# Nanobody design review: a Pseudobdellovibrionaceae response regulator

The surface covered by this nanobody consisted of two helical stretches and neighbouring loops on a response regulator from Pseudobdellovibrionaceae. The structures and binding effects described here all came from computation, and none was measured.

Target sequence, possibly one domain of the protein: MNAAVENVTILPISRFNSPNLNTIKSAFKSYKKSKRILMIEDDPDMSSLISRSLKQKYSCTIDIAQDPFEAMNFMTEKFYDLIILDWQLPALNGAETLVQAEKGLRLEPALPIQWDRQRVPVVIFSSSKKNECTPRKTKHFNYVGFVSKAQPLGSILESFGSYMEDETTYRFGTA

Starting nanobody: DVQLVESGGGLVQPGGSLRLSCAASESISGFLFMAWYRQGPGEQRELVAVIFSDGSISYADSVKGRFTISRDNAKNMVYLLMSNLRPEDTAVYYCNRFGPGPWGQGTQVTVSS

Computed backbone of the complex, before any changes:
Amino acid sequence: MNAAVENVTILPISRFNSPNLNTIKSAFKSYKKSKRILMIEDDPDMSSLISRSLKQKYSCTIDIAQDPFEAMNFMTEKFYDLIILDWQLPALNGAETLVQAEKGLRLEPALPIQWDRQRVPVVIFSSSKKNECTPRKTKHFNYVGFVSKAQPLGSILESFGSYMEDETTYRFGTA
Amino acid sequence: DVQLVESGGGLVQPGGSLRLSCAASESISGFLFMAWYRQGPGEQRELVAVIFSDGSISYADSVKGRFTISRDNAKNMVYLLMSNLRPEDTAVYYCNRFGPGPWGQGTQVTVSS
């Protein structure tokens, strides 16, 4: 019955006792935890479709905020591994949303500890052109990419793949 | 937790006015924002208006020019002055603020002839 133990997404002690660097890197990828994602999207049909599809394809949980203020309140309660940010939102565009969220995070006295230690990667997900979606630099948010809504669902899901798997295996670069 | 209590709703004819009030159990001067939302029958809750701690204000397009959000920090009150009301403004109106906490019960506004 060894296959289940070896096929589990890991038997880390046995692999971490190995001096082989490739074995260590493989075990580290195998123990990657599920991503906690905040999707900021005012269209409920779009958010439902993308959320369901991402959960089917990747190991993640997704909170959906329909406006920037709901999103800011989620951020006071949780730390996220990724933010998917629509550029066109009610009251604030995506850039303004990040500026106001930064102000709120600086004012909130009891945040999850990760906000002191890490920036949250932000991917813009929009029908707008990429060059019209320029977020401002902030302390807590790191703009890492752009995914166009003007493409087939399969292409959208593949575009998110690079943010789900590779760039979250280490925090703050030794690279 | 901060408690928010909405009041001031009622039945009004099209073109009429109402002022909604939101009473907070704690000081509101430190909140990044206070907001009004509304939820019509069978609809999702939607943002109506926001007032930020620095005094800046934003409105939903559907209410610009007709609604005015304001606050009185000394009284811990946020207001929504609604003018030129239309039947599509019929909804339960909710107050919200920056930070965790449940929604209040809201206050019903009904615009009909």

Residues are numbered sequentially along each chain, without an antibody numbering scheme. Each candidate was made from, and compared with, the best design so far, called the current lead.

## 1. L32Y and S53D

Binder L32, in CDR1, only grazed target M72, Q100, K103 and G104, and S53, in CDR2, had no steady contact. Swapping both was predicted to boost binding, and this candidate became the current lead.

Y32 hydrogen-bonded to the side chain and backbone of target Q100 and packed against K103, G104 and L107, while D53 merely brushed L107. Binder F98 gained target E108, and binder F52 lost L92. Tyrosine's ring and hydroxyl plausibly suited this partly polar patch, but neither swap could be credited alone.

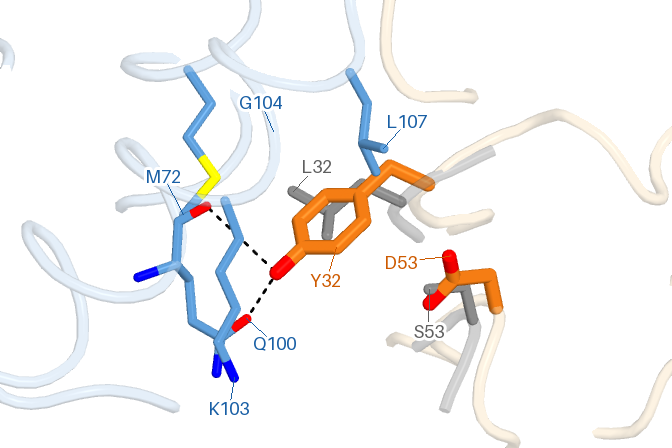
L32Y and S53D near target M72, Q100, K103, G104 and L107, with old side chains gray, new ones orange and target residues blue. Each close-up shows one of several predicted models, with close polar atoms joined by dashes; the text counts only contacts that most of the models share.

## 2. S58H and G99A

In CDR2, S58 rested on target A91, while the backbone of CDR3's G99 hydrogen-bonded to target N73. The candidate ranked far lower.

H58 reached both A91 and L92, and A99 kept the hydrogen bond, although binder F98 lost target E108. These modest shifts did not explain so large a drop.

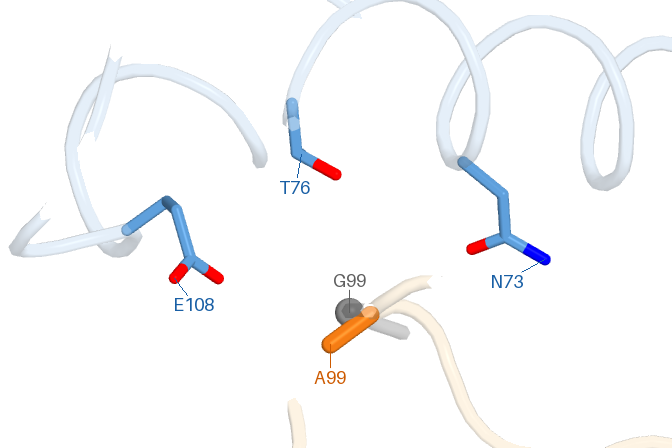
G99A beside target N73, T76 and E108.

## 3. Y32H and F98L

Y32 held target Q100, K103, G104 and L107, and CDR3's F98 lay against M72, T76, G104 and E108. With both replaced, predicted binding was much weaker.

H32 preserved the tyrosine's contacts. L98 gave up all of the phenylalanine's partners, instead touching target N73 and bonding to it through its backbone. That made the lost ring at 98 the likelier cause.

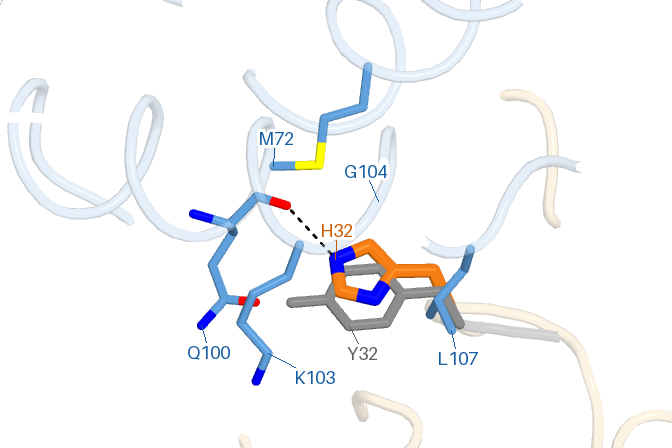
Y32H with target M72, Q100, K103, G104 and L107.

## 4. F33M and F52W

Both binder phenylalanines touched target F69, with F33 (CDR1) also meeting M72 and F52 (CDR2) meeting Q100. This pair of swaps underperformed severely in silico.

No reliable binding pose emerged. Losing one ring and enlarging the other may have spoiled the fit around F69.

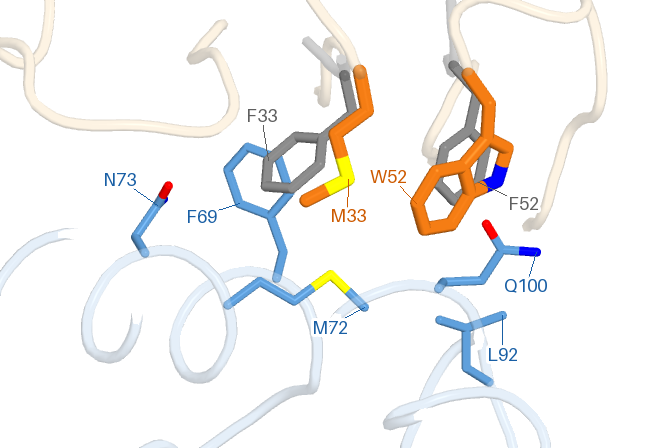
F33M and F52W among target F69, M72, N73, L92 and Q100.

## 5. N96D and G99I

In CDR3, N96 barely reached target N73, to which G99 made its backbone hydrogen bond. The swaps were predicted to diminish binding sharply.

D96 stayed marginal, and I99 kept the bond while packing on target T76 and E108. Binder F98 lost E108, and binder P100 shifted from E77 to N73. Isoleucine may have crowded the loop, or the new charge may have been unwelcome near an acidic surface.

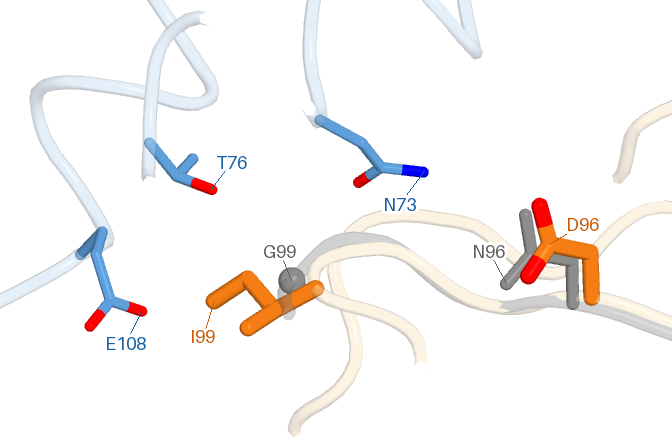
G99I and N96D near target N73, T76 and E108.

## 6. V50W

Binder V50, in CDR2, packed against target F69. Tryptophan there ranked far below the current lead.

The complex could not be modelled with confidence. With binder F33, L47 and F52 also surrounding F69, there was probably no room for so large a side chain.

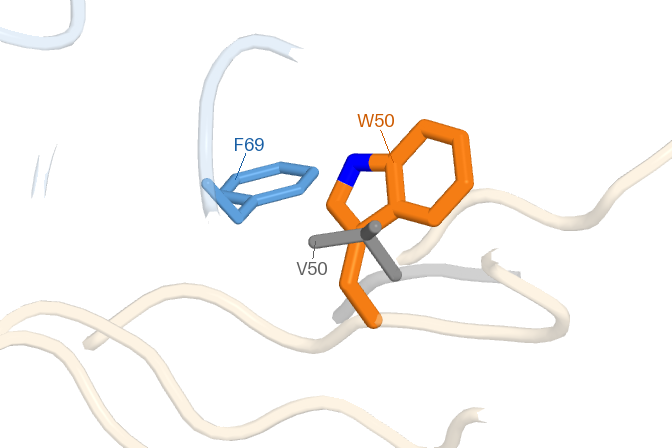
V50W next to target F69.

## 7. F98G

This swap removed the CDR3 ring that spanned target M72, T76, G104 and E108. It was predicted to weaken binding greatly.

G98 only skimmed target F69. Binder G99 also lost its bond to N73, and binder P100 its contact with E77. The phenylalanine apparently both bridged the two helices and held its loop in place.

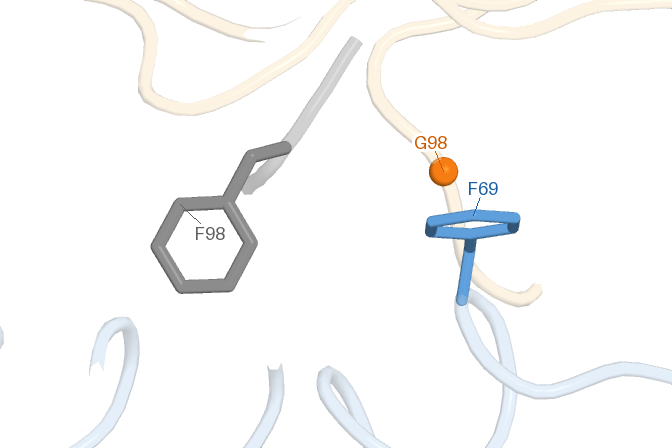
F98G and target F69, with the old binder laid onto the new pose.

## 8. F33K and R97T

F33 sat against target F69 and M72, and CDR3's R97 hydrogen-bonded to N73 through its backbone. Predicted binding was far weaker for this candidate.

It yielded no dependable pose. Threonine could in principle have made the same backbone bond, so a charge placed against hydrophobic residues seemed the likelier problem.

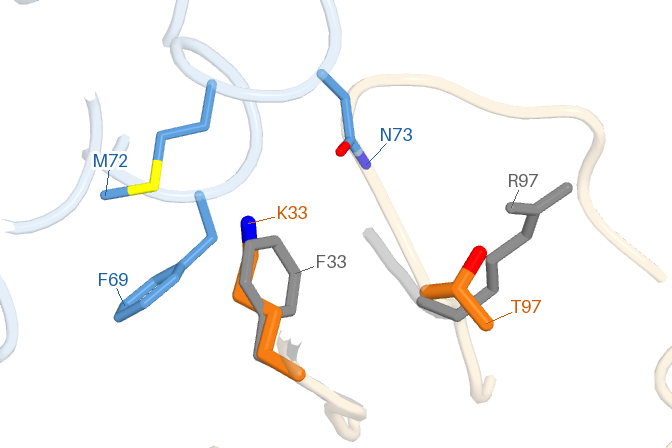
F33K and R97T by target F69, M72 and N73, with the variant laid onto the earlier design's pose.

## 9. F33L

Here leucine alone replaced the binder ring touching target F69 and M72. The candidate underperformed by a wide margin in silico.

Its placement on the target was uncertain. Because leucine is also hydrophobic, position 33 appeared to need the size or flat face of an aromatic ring.

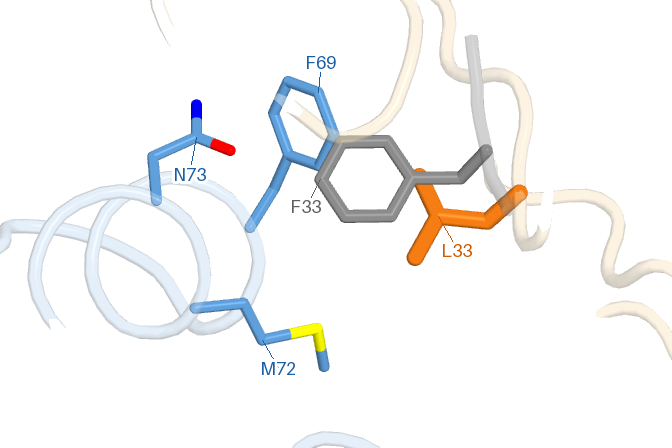
F33L facing target F69, M72 and N73.

## 10. F33D and G99S

These swaps changed F33, which packed on target F69 and M72, and G99, the backbone partner of N73. Together they ranked much lower.

No trustworthy pose was found. Aspartate removed the ring and put a charge by a nonpolar patch, which could have been enough without any effect from serine.

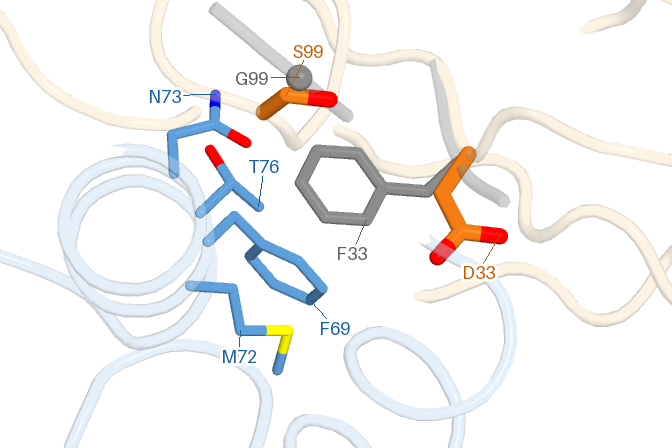
F33D and G99S near target F69, M72, N73 and T76, with the variant laid onto the earlier design's pose.

## 11. Y32N and F98L

Y32 hydrogen-bonded to target Q100, and F98 covered M72, T76, G104 and E108. A steep loss of binding was predicted when both were swapped.

Unlike candidate 3, which shared F98L, this one had no credible pose. The smaller asparagine may have been less able than histidine to hold that edge of the site.

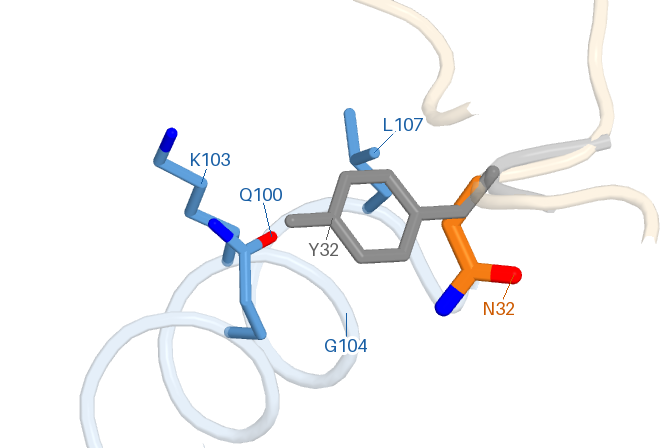
Y32N beside target Q100, K103, G104 and L107.

## 12. F52E and S58M

Within CDR2, F52 contacted target F69 and Q100, and S58 contacted A91. The candidate fell far below the current lead in the predicted ranking.

The binder could not be placed reliably. Trading a ring for a carboxylate beside F69 was the more plausible cause, though methionine's part remained unknown.

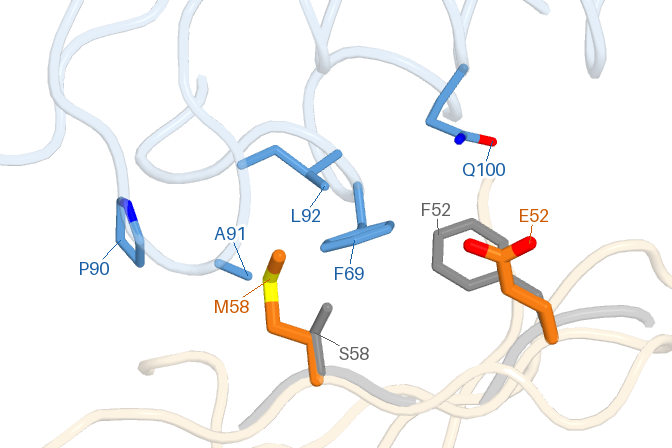
S58M and F52E near target F69, P90, A91, L92 and Q100, with the variant laid onto the earlier design's pose.

## 13. S58K

Lysine replaced the binder serine resting on target A91. The candidate outperformed the current lead in silico and took its place.

K58 packed on target L92 instead. H58 had also reached L92 in candidate 2, where G99A confounded the result, so that contact might not have been the whole explanation. Lysine's charge may have suited the nearby acidic E96 of the target, although no salt bridge was seen.

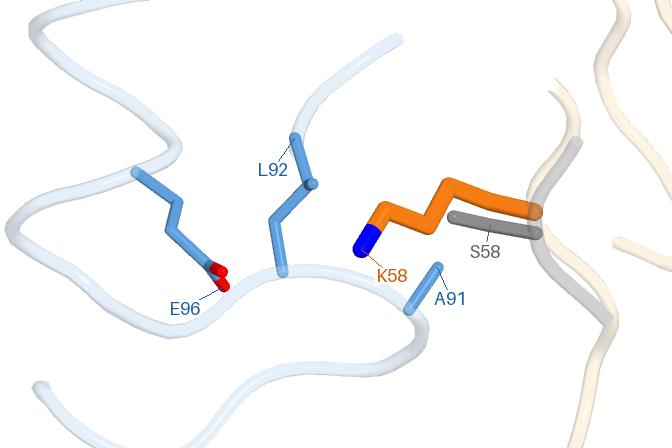
S58K with target A91, L92 and E96.

## 14. Y32F and F52G

Y32 made hydrogen bonds to target Q100, while F52 packed on Q100 and F69. These swaps were predicted to diminish binding heavily.

No convincing pose remained. Phenylalanine dropped only a hydroxyl, whereas glycine removed an entire ring, making position 52 the stronger suspect.

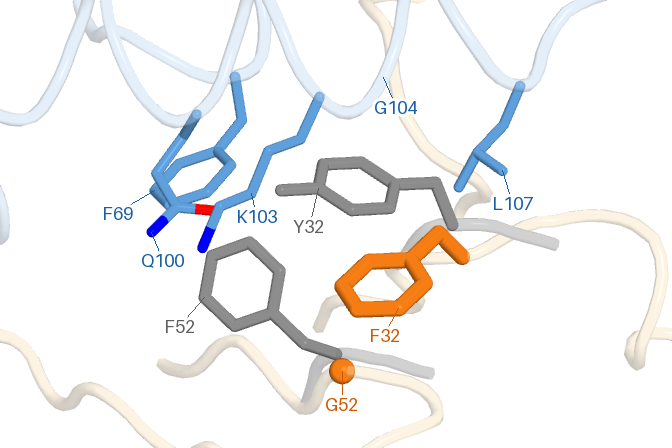
Y32F and F52G near target F69, Q100, K103, G104 and L107, with the variant laid onto the earlier design's pose.

## 15. F33W and M34V

In CDR1, F33 lay against target F69 and M72, and M34 had no lasting target contact. Predicted binding was stronger, and both swaps were carried forward in the current lead.

W33 kept F69 and M72 and added N73, while binder P100 lost target E77. V34 made no steady contact either. The broader ring probably covered the patch better, though an indirect contribution from valine could not be excluded.

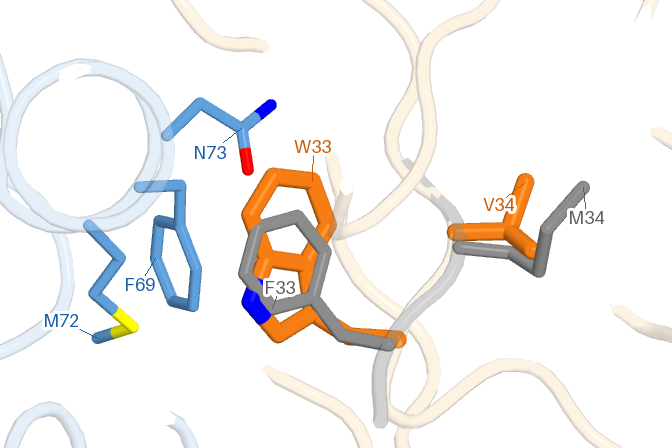
F33W and M34V near target F69, M72 and N73.

## 16. Y32L

This swap restored the original leucine where tyrosine had bonded to target Q100 and packed on K103, G104 and L107. The candidate ranked about level with the current lead, which kept Y32.

L32 packed only on K103, but binder F52 regained target L92 and binder P100 regained E77. Those contacts may have compensated. Tyrosine's hydrogen bonds seemed dispensable in this background, which cautioned against crediting them for candidate 1.

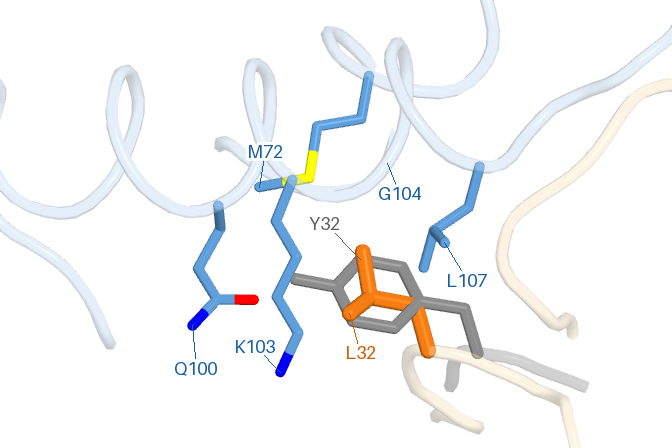
Y32L with target M72, Q100, K103, G104 and L107.

## 17. Y32W and F98P

Y32 engaged the target helix from Q100 to L107, and F98 touched M72, T76, G104 and E108. The swaps were predicted to weaken binding.

W32 packed on target M72, Q100, K103, G104 and L107 without hydrogen bonds, and P98 scarcely touched N73. Binder W33 lost M72, while binder P100 regained E77. Losing F98 probably drove the decline, perhaps cushioned by the larger rings at 32 and 33.

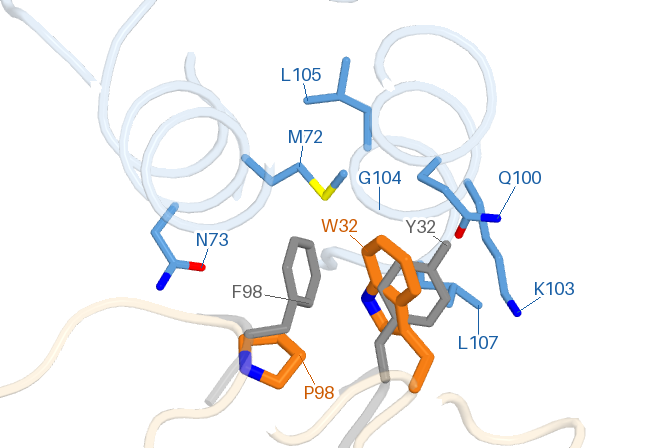
Y32W and F98P among target M72, N73, Q100, K103, G104, L105 and L107.

## 18. P100A

Binder P100, in CDR3, only brushed target T76 and E77. Alanine left predicted binding essentially unchanged, and proline was retained.

A100 made similarly faint contact with target N73 and E77, suggesting that this position contributed little.

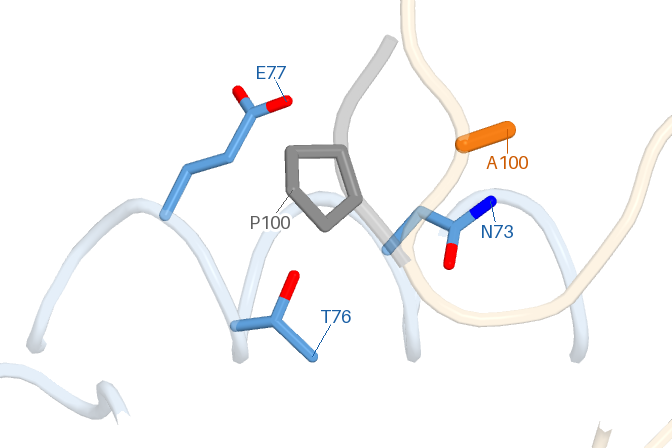
P100A near target N73, T76 and E77.

## The final design and what this target wants

Candidate 15 was the best overall, carrying L32Y, F33W, M34V, S53D and S58K. It ranked far higher than the starting nanobody and had a confidently predicted interface.

Final sequence: DVQLVESGGGLVQPGGSLRLSCAASESISGFYWVAWYRQGPGEQRELVAVIFDDGSIKYADSVKGRFTISRDNAKNMVYLLMSNLRPEDTAVYYCNRFGPGPWGQGTQVTVSS

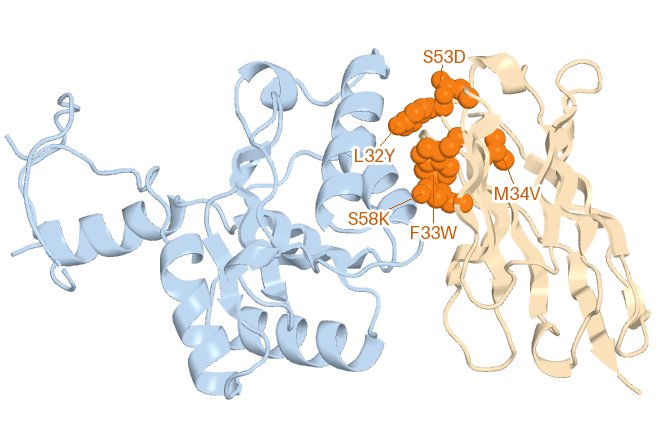
The final complex, with the target pale blue, the binder pale orange and side chains that differ from the start shown as orange spheres.

The predictions favored a hydrophobic cluster around target F69 and M72. That meant an aromatic ring at binder 33, with tryptophan in the best design, compact valine at 50, and phenylalanine at 98 bridging the helices. Phenylalanine at 52 and glycine at 99 also looked worth keeping, although they were changed only in paired swaps.

At the rim, lysine was favored over serine at binder 58, while 32 accepted tyrosine or leucine and 100 accepted proline or alanine. The final model also had backbone hydrogen bonds from binder R97 and G99 to target N73. Framework Y37 and Q44 bonded to target D67 and Q66, and L47 packed on D67 and F69, but these three binder positions were never varied.

The predictions argued against nonaromatic residues at 33 or 98, a bulky side chain at 50 and, less certainly, any replacement at 52 or 99.